How does an antibody grip a surface where greasy side chains lie among acidic ones? It must cover the nonpolar patches without stranding charged groups away from water. The target here is a carrier domain-containing protein from Streptomyces alanosinicus, and the binder is an antibody Fv. All structures and binding outcomes below are computed, not measured.

Target sequence: MSENVIDGRISEVLKQIAELPESFEITADQDLKTDLNIDSLKLIDVVVQVEAVLDVELGDEFSRDLVTVGDLQRHVSERVGG

Starting Fv: VH: EVQLVESGGGLVQPGGSLRLSCAASGYTFSRKMANWVRQAPGKGLEWVGMIILNYGLLRYNQKFKDRFTISVDKSKNTLYLQMNSLRAEDTAVYYCARPRPGKTFGPFAYWGQGTLVTVSS VL: DIQMTQSPSSLSASVGDRVTITCRASKTLILPLAWYQQKPGKAPKLLIYSTSTLQSGVPSRFSGSGSGTDFTLTISSLQPEDFATYYCQQLYVQQLTFGQGTKVEIK

Modelled complex:
Amino acid sequence: MSENVIDGRISEVLKQIAELPESFEITADQDLKTDLNIDSLKLIDVVVQVEAVLDVELGDEFSRDLVTVGDLQRHVSERVGG
Amino acid sequence: EVQLVESGGGLVQPGGSLRLSCAASGYTFSRKMANWVRQAPGKGLEWVGMIILNYGLLRYNQKFKDRFTISVDKSKNTLYLQMNSLRAEDTAVYYCARPRPGKTFGPFAYWGQGTLVTVSS
Amino acid sequence: DIQMTQSPSSLSASVGDRVTITCRASKTLILPLAWYQQKPGKAPKLLIYSTSTLQSGVPSRFSGSGSGTDFTLTISSLQPEDFATYYCQQLYVQQLTFGQGTKVEIK
């Protein structure tokens, strides 16, 4: 998937867990914590839901390096082949 | 073969406490969700809560308002449900359930036989 | 929270009938819907996951469809062993929800 285009399923998961309106536009440069109010607990929810929606395993190593939406999608893309 | 066996049900007075167990055999699972689901006599299925071991993730149906606590003994591959301040409406068969093989989170392919909890004065 | 409403609550049907059960979510689902069958005195059995994928060992007369908020379970030709109660389920990580159930009875 393209790094600049956020998968619609990832966008939907983010909006629902962050309690954002359906009309809210998710973009790759948004900060998960400061722009979307996704703290460390909500980030675990996001990871679990994305794993289920995309049928992938992201592992236990998701880290502080997940700062932006784009970081999350890149991490997912690295696991899709596996 | 995977088997889930619930135990610990029985008769308890209102206000009392009870701990249910769900022992798993034929399958060691450290990364997958484990769930409690209940069913009152003649009623539908009601999700109680879950734990996902590797993430330390605990989620509860908010209906139970901190009265119930889910835990796991990883060495025994056993799921627990601690129920406190029991009420008559908590009378139900309690099931443990887990997702399909290979899934961390998903629909419940494995179910135990259930254990009956009766809350009555 | 996401509410799941099944229709009908119960129905009577004959062997060979086509049976349709619907499940409506109060908002668009993040994870596709699952369906379960439960017979009296038994634990539920997973029939369908990801809205339309049959679980291993489930007869092909069962099918699932739908998207967004509206989902359907269909039994193309009802068999005697299909008289049971059916539940839909949504799997939002913060709270999983079952529909209230649909009882399928012998006419």

Numbering is sequential along each chain. Binder residues are marked heavy-chain or light-chain, and all others belong to the target.

## Heavy-chain 59 and light-chain 94

Heavy-chain Arg59 forms a salt bridge with Asp45, and light-chain Gln94 hydrogen-bonds to the same acid. Does predicted binding drop from the start with heavy-chain Arg59Asn and light-chain Gln94Asp?

Yes, steeply. The asparagine hydrogen-bonds to Asp45, while the new aspartate only grazes the target. Removing a positive charge and adding a negative one beside an acid probably costs attraction.

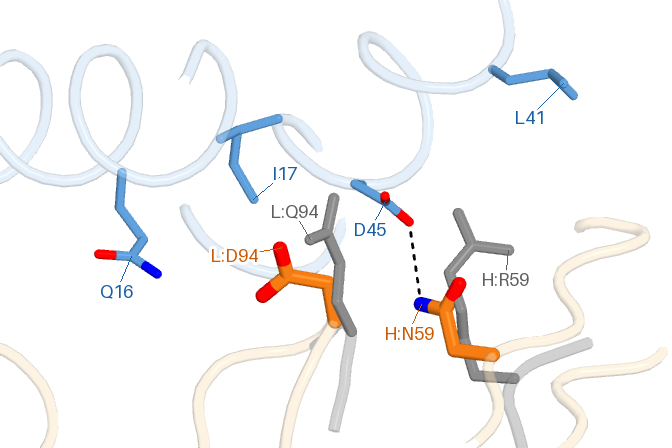
Heavy-chain Arg59Asn and light-chain Gln94Asp near Gln16, Ile17 and Asp45, with old side chains gray, new ones orange and target residues blue. These views use one predicted model apiece and draw its polar contacts as dashes; only those that persist from model to model count as bonds in the text.

## Light-chain 92

Light-chain Tyr92 rests against Gln16 and Ile17 and hydrogen-bonds to the Gln16 backbone. Would discarding light-chain Tyr92Phe mean missing a better binder?

Yes, it is predicted to bind better and becomes the best design so far. The ring keeps both packing contacts without the hydrogen bond. Perhaps burying the hydroxyl costs more than that bond repays.

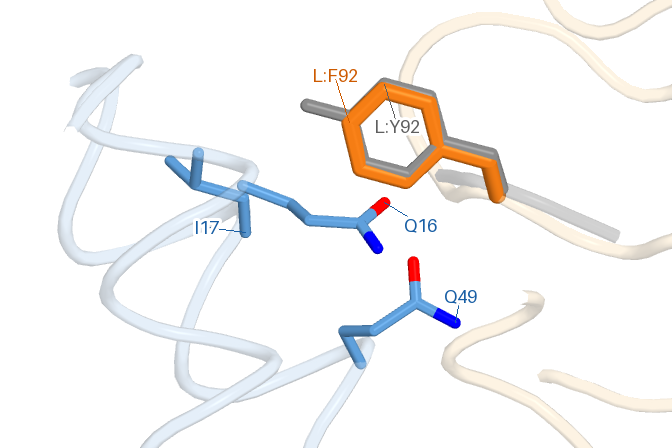
Light-chain Tyr92Phe beside Gln16, Ile17 and Gln49.

## Heavy-chain 55 and light-chain 94

Heavy-chain Tyr55 covers Ile44 and Val48 and hydrogen-bonds to Glu51, while light-chain Gln94 bonds to Asp45. With heavy-chain Tyr55Ser and light-chain Gln94Arg, does the variant bind better or worse than the best design so far?

Worse, by prediction. The arginine reaches Glu19, Asp45 and the Ile17 backbone, but the serine makes no lasting contact. Losing the ring's nonpolar cover may outweigh the new salt bridges.

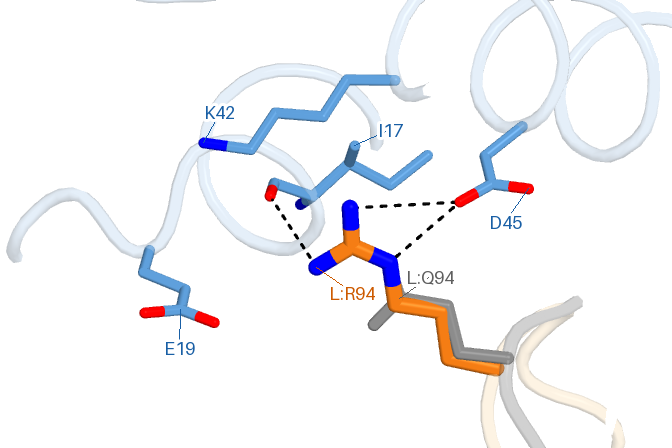
Light-chain Gln94Arg with Ile17, Glu19, Lys42 and Asp45.

## Light-chain 29 and 92

Light-chain Leu29 has no stable contact, and light-chain Phe92 lies against Gln16 and Ile17. Is a variant with light-chain Leu29Arg and Phe92Asn worse at binding?

Yes, modelled binding is weaker. The arginine settles against Gln16 and Glu22, but the asparagine merely brushes Gln49. A small polar group is probably a poor substitute for the ring over Ile17.

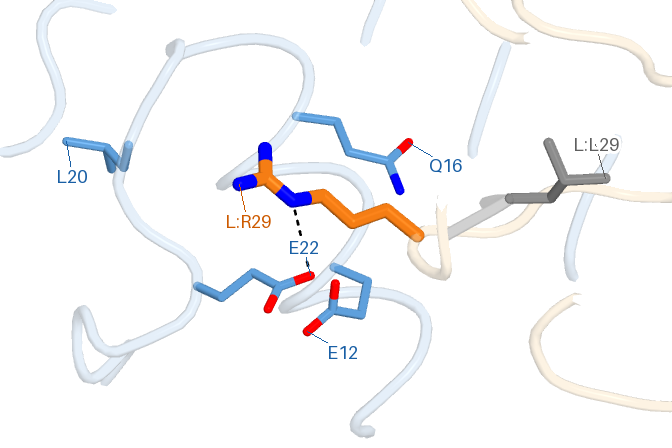
Light-chain Leu29Arg among Glu12, Gln16, Leu20 and Glu22.

## Heavy-chain 59 and 104

Heavy-chain Arg59 pairs with Asp45, and heavy-chain Thr104 skims Glu51 and Glu57. Does binding drop with heavy-chain Arg59Ala and Thr104Ala?

Yes, it is computed to drop. Neither alanine holds on to the target. The lost salt bridge is the likelier cause, although the edits are not tested apart.

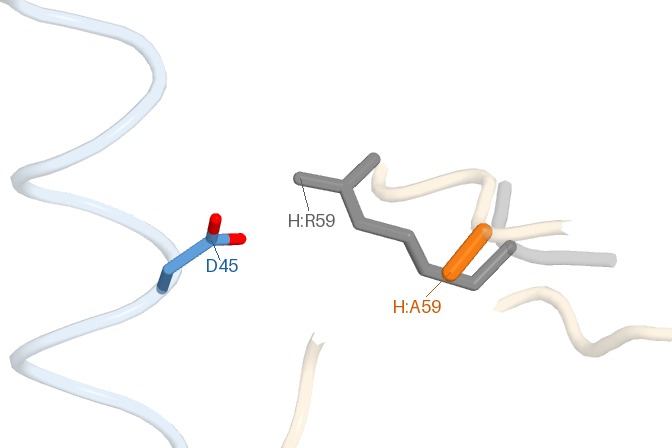
Heavy-chain Arg59Ala near Asp45.

## Heavy-chain 31 and 54

Asp60 takes a salt bridge from heavy-chain Arg31 and a hydrogen bond from heavy-chain Asn54. Would passing over heavy-chain Arg31Lys with Asn54Leu mean missing a better binder?

No, predicted binding is about the same, and the edits are not kept. The lysine finds no regular partner, and the leucine leans on Asp60. Polar bonds to this loop may add little, perhaps because water competes for them.

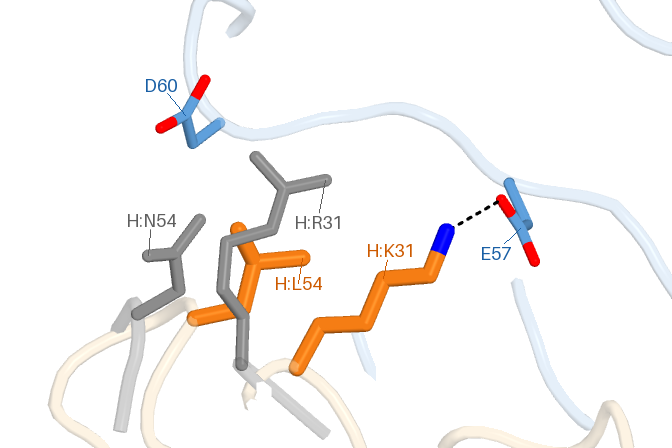
Heavy-chain Arg31Lys and Asn54Leu near Glu57 and Asp60.

## Light-chain 92 and 94

Light-chain Phe92 contacts Gln16 and Ile17, and light-chain Gln94 hydrogen-bonds to Asp45. Does the Fv hold the target more or less tightly with light-chain Phe92Arg and Gln94Leu?

Less tightly, in the prediction. The arginine bonds to Gln16, the leucine hardly reaches Asp45, and light-chain Leu91 loses its backbone bond to Gln49. The chemistry seems reversed, with charge offered near an isoleucine and hydrocarbon near an acid.

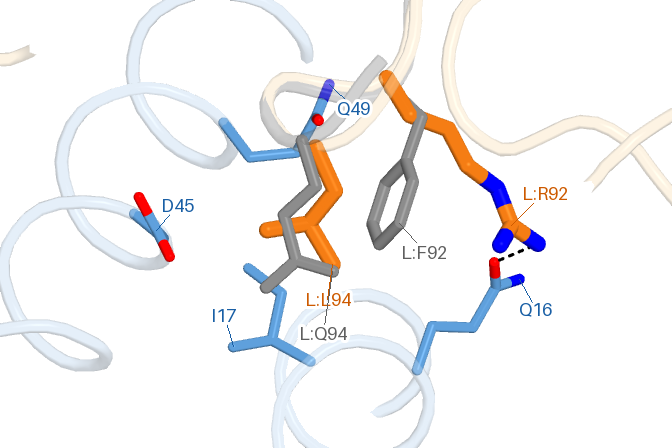
Light-chain Phe92Arg and Gln94Leu with Gln16, Ile17, Asp45 and Gln49.

## Heavy-chain 102 and light-chain 32

Neither heavy-chain Gly102 nor light-chain Pro32 makes steady contact with the target. Is the variant with heavy-chain Gly102Asn and light-chain Pro32Leu worse than the best design so far?

No, it is predicted to be better, and both edits carry forward. The leucine nestles against Ala52 and Val53, as light-chain Leu31 leaves Ala52, while the asparagine only skims Glu57. Better nonpolar packing is a plausible reason, but either edit could also help by altering its loop.

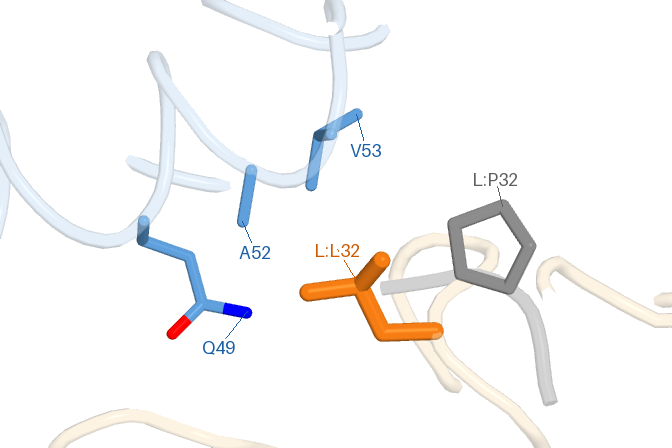
Light-chain Pro32Leu beside Gln49, Ala52 and Val53.

## Heavy-chain 55 and light-chain 93

Heavy-chain Tyr55 covers Ile44, Val47 and Val48 and bonds to Glu51. Light-chain Val93 sits against Asp45, Val48 and Gln49, its backbone bonded to the last. Does binding drop with heavy-chain Tyr55Val and light-chain Val93Arg?

Yes, the predicted fall is large. The new valine scarcely reaches Ile44, and the arginine turns to Ile17 and Glu19. Both positions let go of Val48, a loss that a new salt bridge apparently cannot offset.

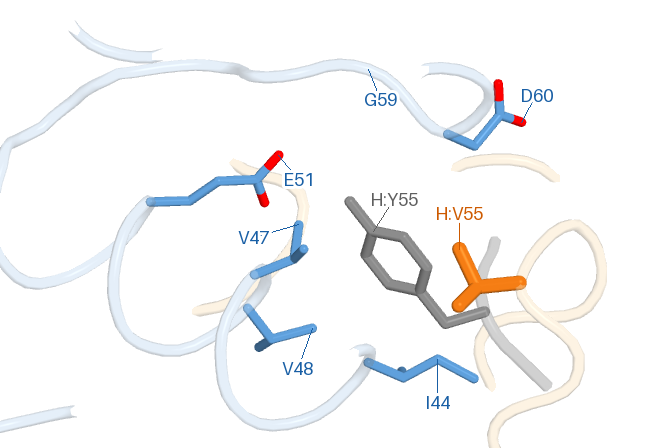
Heavy-chain Tyr55Val with Ile44, Val47, Val48 and Glu51.

## Light-chain 32 and 92

Light-chain Leu32 touches Ala52 and Val53, and light-chain Phe92 touches Gln16 and Ile17. Would skipping light-chain Leu32Phe with Phe92Glu mean missing a better binder?

No, expected binding declines sharply. The new ring retains only Ala52 and the glutamate only Gln16, while heavy-chain Phe105 loses Ala52. The acidic surface may repel the glutamate, and the larger ring may crowd its neighbors.

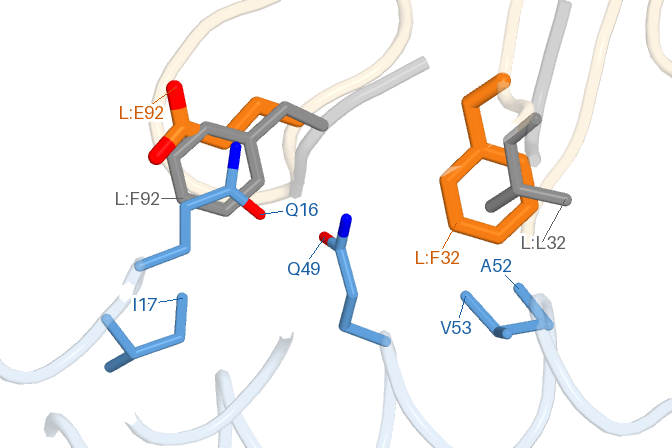
Light-chain Leu32Phe and Phe92Glu with Gln16, Ile17, Ala52 and Val53.

## Heavy-chain 105

Heavy-chain Phe105 lies across Val48 and Ala52. Does heavy-chain Phe105Tyr leave the Fv a better binder or a worse one?

A worse one, as modelled. Tyrosine touches the same residues, so its contacts do not explain the decline. Its hydroxyl may be poorly accommodated in this nonpolar spot.

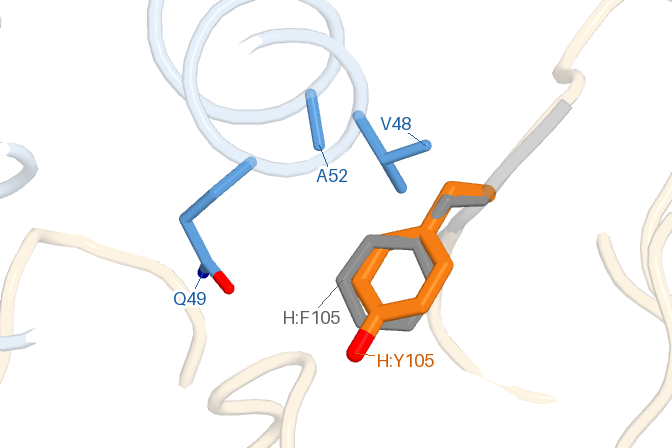
Heavy-chain Phe105Tyr beside Val48, Gln49 and Ala52.

## Heavy-chain 59 and light-chain 94

Asp45 still has its salt bridge from heavy-chain Arg59 and its hydrogen bond from light-chain Gln94. Is the variant with heavy-chain Arg59Tyr and light-chain Gln94Arg worse at binding?

No, it is predicted to bind better and becomes the best design so far. The tyrosine presses against Asp45 and hydrogen-bonds to it. The arginine takes over the salt bridge, lies along Ile17 and bonds to its backbone. Keeping the charge pair while adding packing probably helps, though neither edit is tested alone.

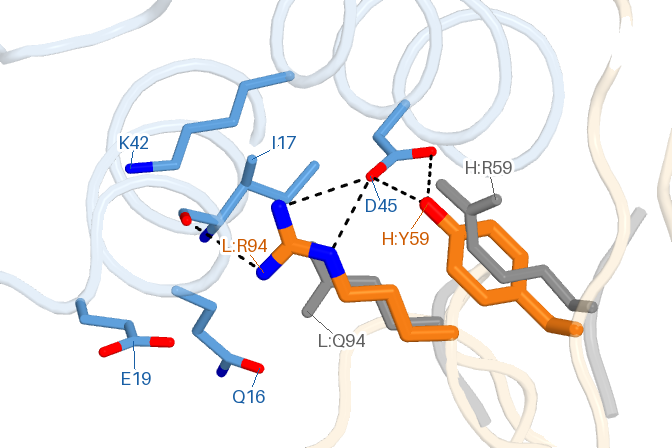
Heavy-chain Arg59Tyr and light-chain Gln94Arg around Ile17, Glu19 and Asp45.

## Heavy-chain 57 and 103

Heavy-chain Leu57 rests on Ile44 and Val48, and heavy-chain Lys103 forms a salt bridge with Asp55. Does binding drop with heavy-chain Leu57Tyr and Lys103Asn?

Yes, computed binding drops a long way. The new tyrosine keeps Ile44 but trades Val48 for Asp45, which heavy-chain Tyr59 loses. The asparagine offers Asp55 only a hydrogen bond. Crowding and lost charge could both contribute.

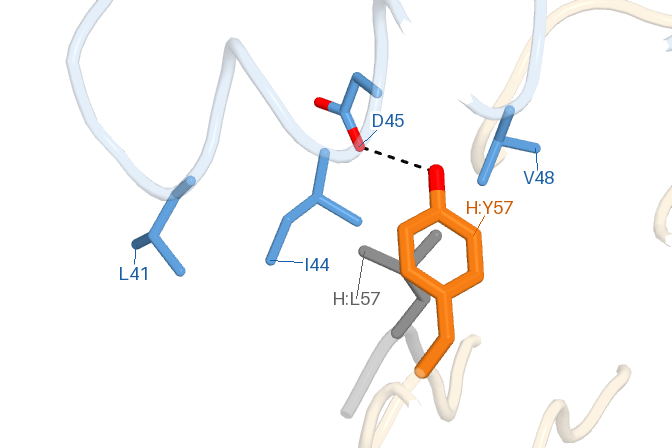
Heavy-chain Leu57Tyr with Leu41, Ile44, Asp45 and Val48.

## Heavy-chain 57 and 105

Heavy-chain Leu57 touches Ile44 and Val48, and heavy-chain Phe105 touches Val48 and Ala52. Would dropping heavy-chain Leu57Ile with Phe105Tyr mean missing a better binder?

No, predicted binding is far weaker. The tyrosine keeps the ring's contacts, but the isoleucine loses Val48. The tyrosine edit was already unfavorable alone in an earlier design, and isoleucine's different branching may add to the cost.

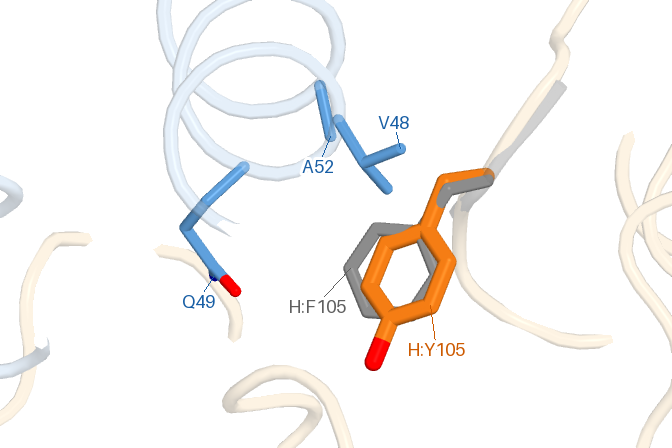
Heavy-chain Phe105Tyr against Val48, Gln49 and Ala52.

## Heavy-chain 59 and light-chain 92

Heavy-chain Tyr59 lies against Asp45 and bonds to it, and light-chain Phe92 now rests on Ile17. With heavy-chain Tyr59Lys and light-chain Phe92Thr, does the variant bind better or worse than the best design so far?

It is predicted to bind worse. The lysine forms a salt bridge with Asp45, but the threonine leaves Ile17 and only brushes Gln16 and Gln49. The added charge seems not to repay the packing of two rings.

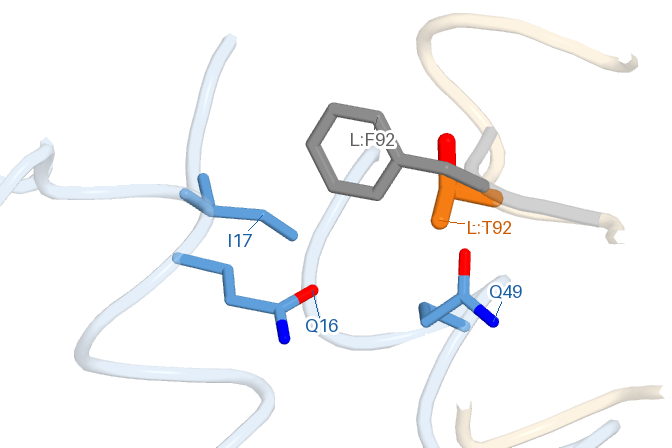
Light-chain Phe92Thr near Gln16, Ile17 and Gln49.

## Light-chain 92

Light-chain Phe92 sits against Ile17. Is the light-chain Phe92Ile variant worse than the best design so far?

Yes, it is predicted to be far worse. The isoleucine makes only glancing contact with Gln16, Ile17 and Gln49, and light-chain Leu29 and Arg94 lose hydrogen bonds to the target. Being nonpolar appears insufficient here without the ring's shape and reach.

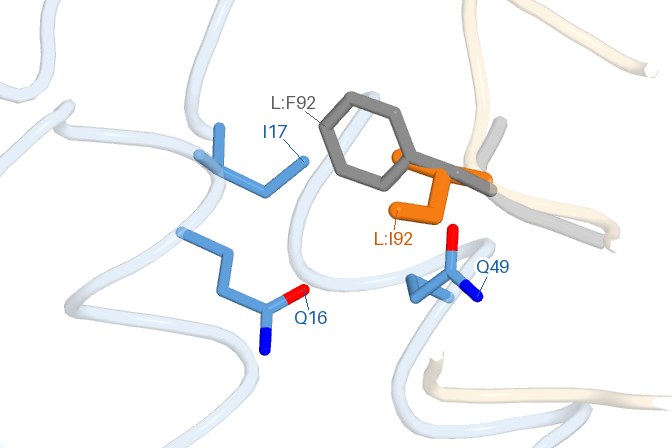
Light-chain Phe92Ile with Gln16, Ile17 and Gln49.

## What does this target want?

The best design overall carries heavy-chain Arg59Tyr and Gly102Asn with light-chain Pro32Leu, Tyr92Phe and Gln94Arg. Its modelled interface is confident, and it is predicted to bind far better than the start.

Final Fv: VH: EVQLVESGGGLVQPGGSLRLSCAASGYTFSRKMANWVRQAPGKGLEWVGMIILNYGLLYYNQKFKDRFTISVDKSKNTLYLQMNSLRAEDTAVYYCARPRPNKTFGPFAYWGQGTLVTVSS VL: DIQMTQSPSSLSASVGDRVTITCRASKTLILLLAWYQQKPGKAPKLLIYSTSTLQSGVPSRFSGSGSGTDFTLTISSLQPEDFATYYCQQLFVRQLTFGQGTKVEIK

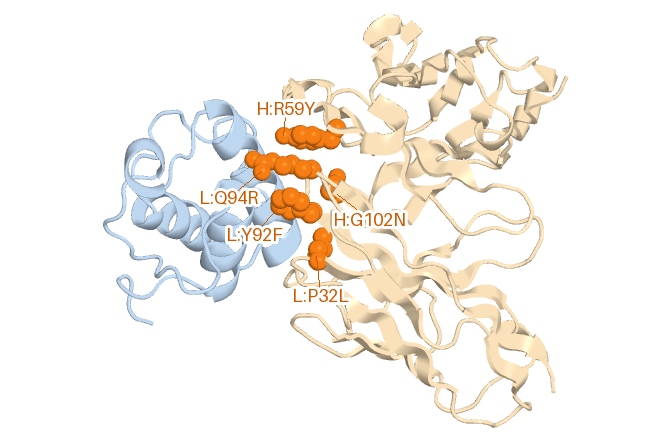
The final complex, with the target pale blue, the binder pale orange and side chains that differ from the start as orange spheres.

The predictions favor well-fitted nonpolar cover for Ile44, Val48 and Ala52, supplied by heavy-chain Tyr55, Leu57 and Phe105 and light-chain Leu32 and Val93. Ile17 is best served by a plain aromatic ring, light-chain Phe92. The backbones of light-chain Leu91 and Val93 hydrogen-bond to Gln49.

Among the acids, Asp45 does best with light-chain Arg94 and heavy-chain Tyr59 together. Heavy-chain Arg100 and Lys103 pair with Asp55, while contacts to Asp60 appear more forgiving.

Single edits argue against a hydroxyl on the ring at heavy-chain 105 and against tyrosine or, especially, isoleucine in place of light-chain Phe92. Less certainly, because the edits come in pairs, the predictions disfavor shrinking heavy-chain Tyr55, reshaping heavy-chain Leu57, adding acids at light-chain 92 or 94, and giving up nonpolar packing to gain a salt bridge.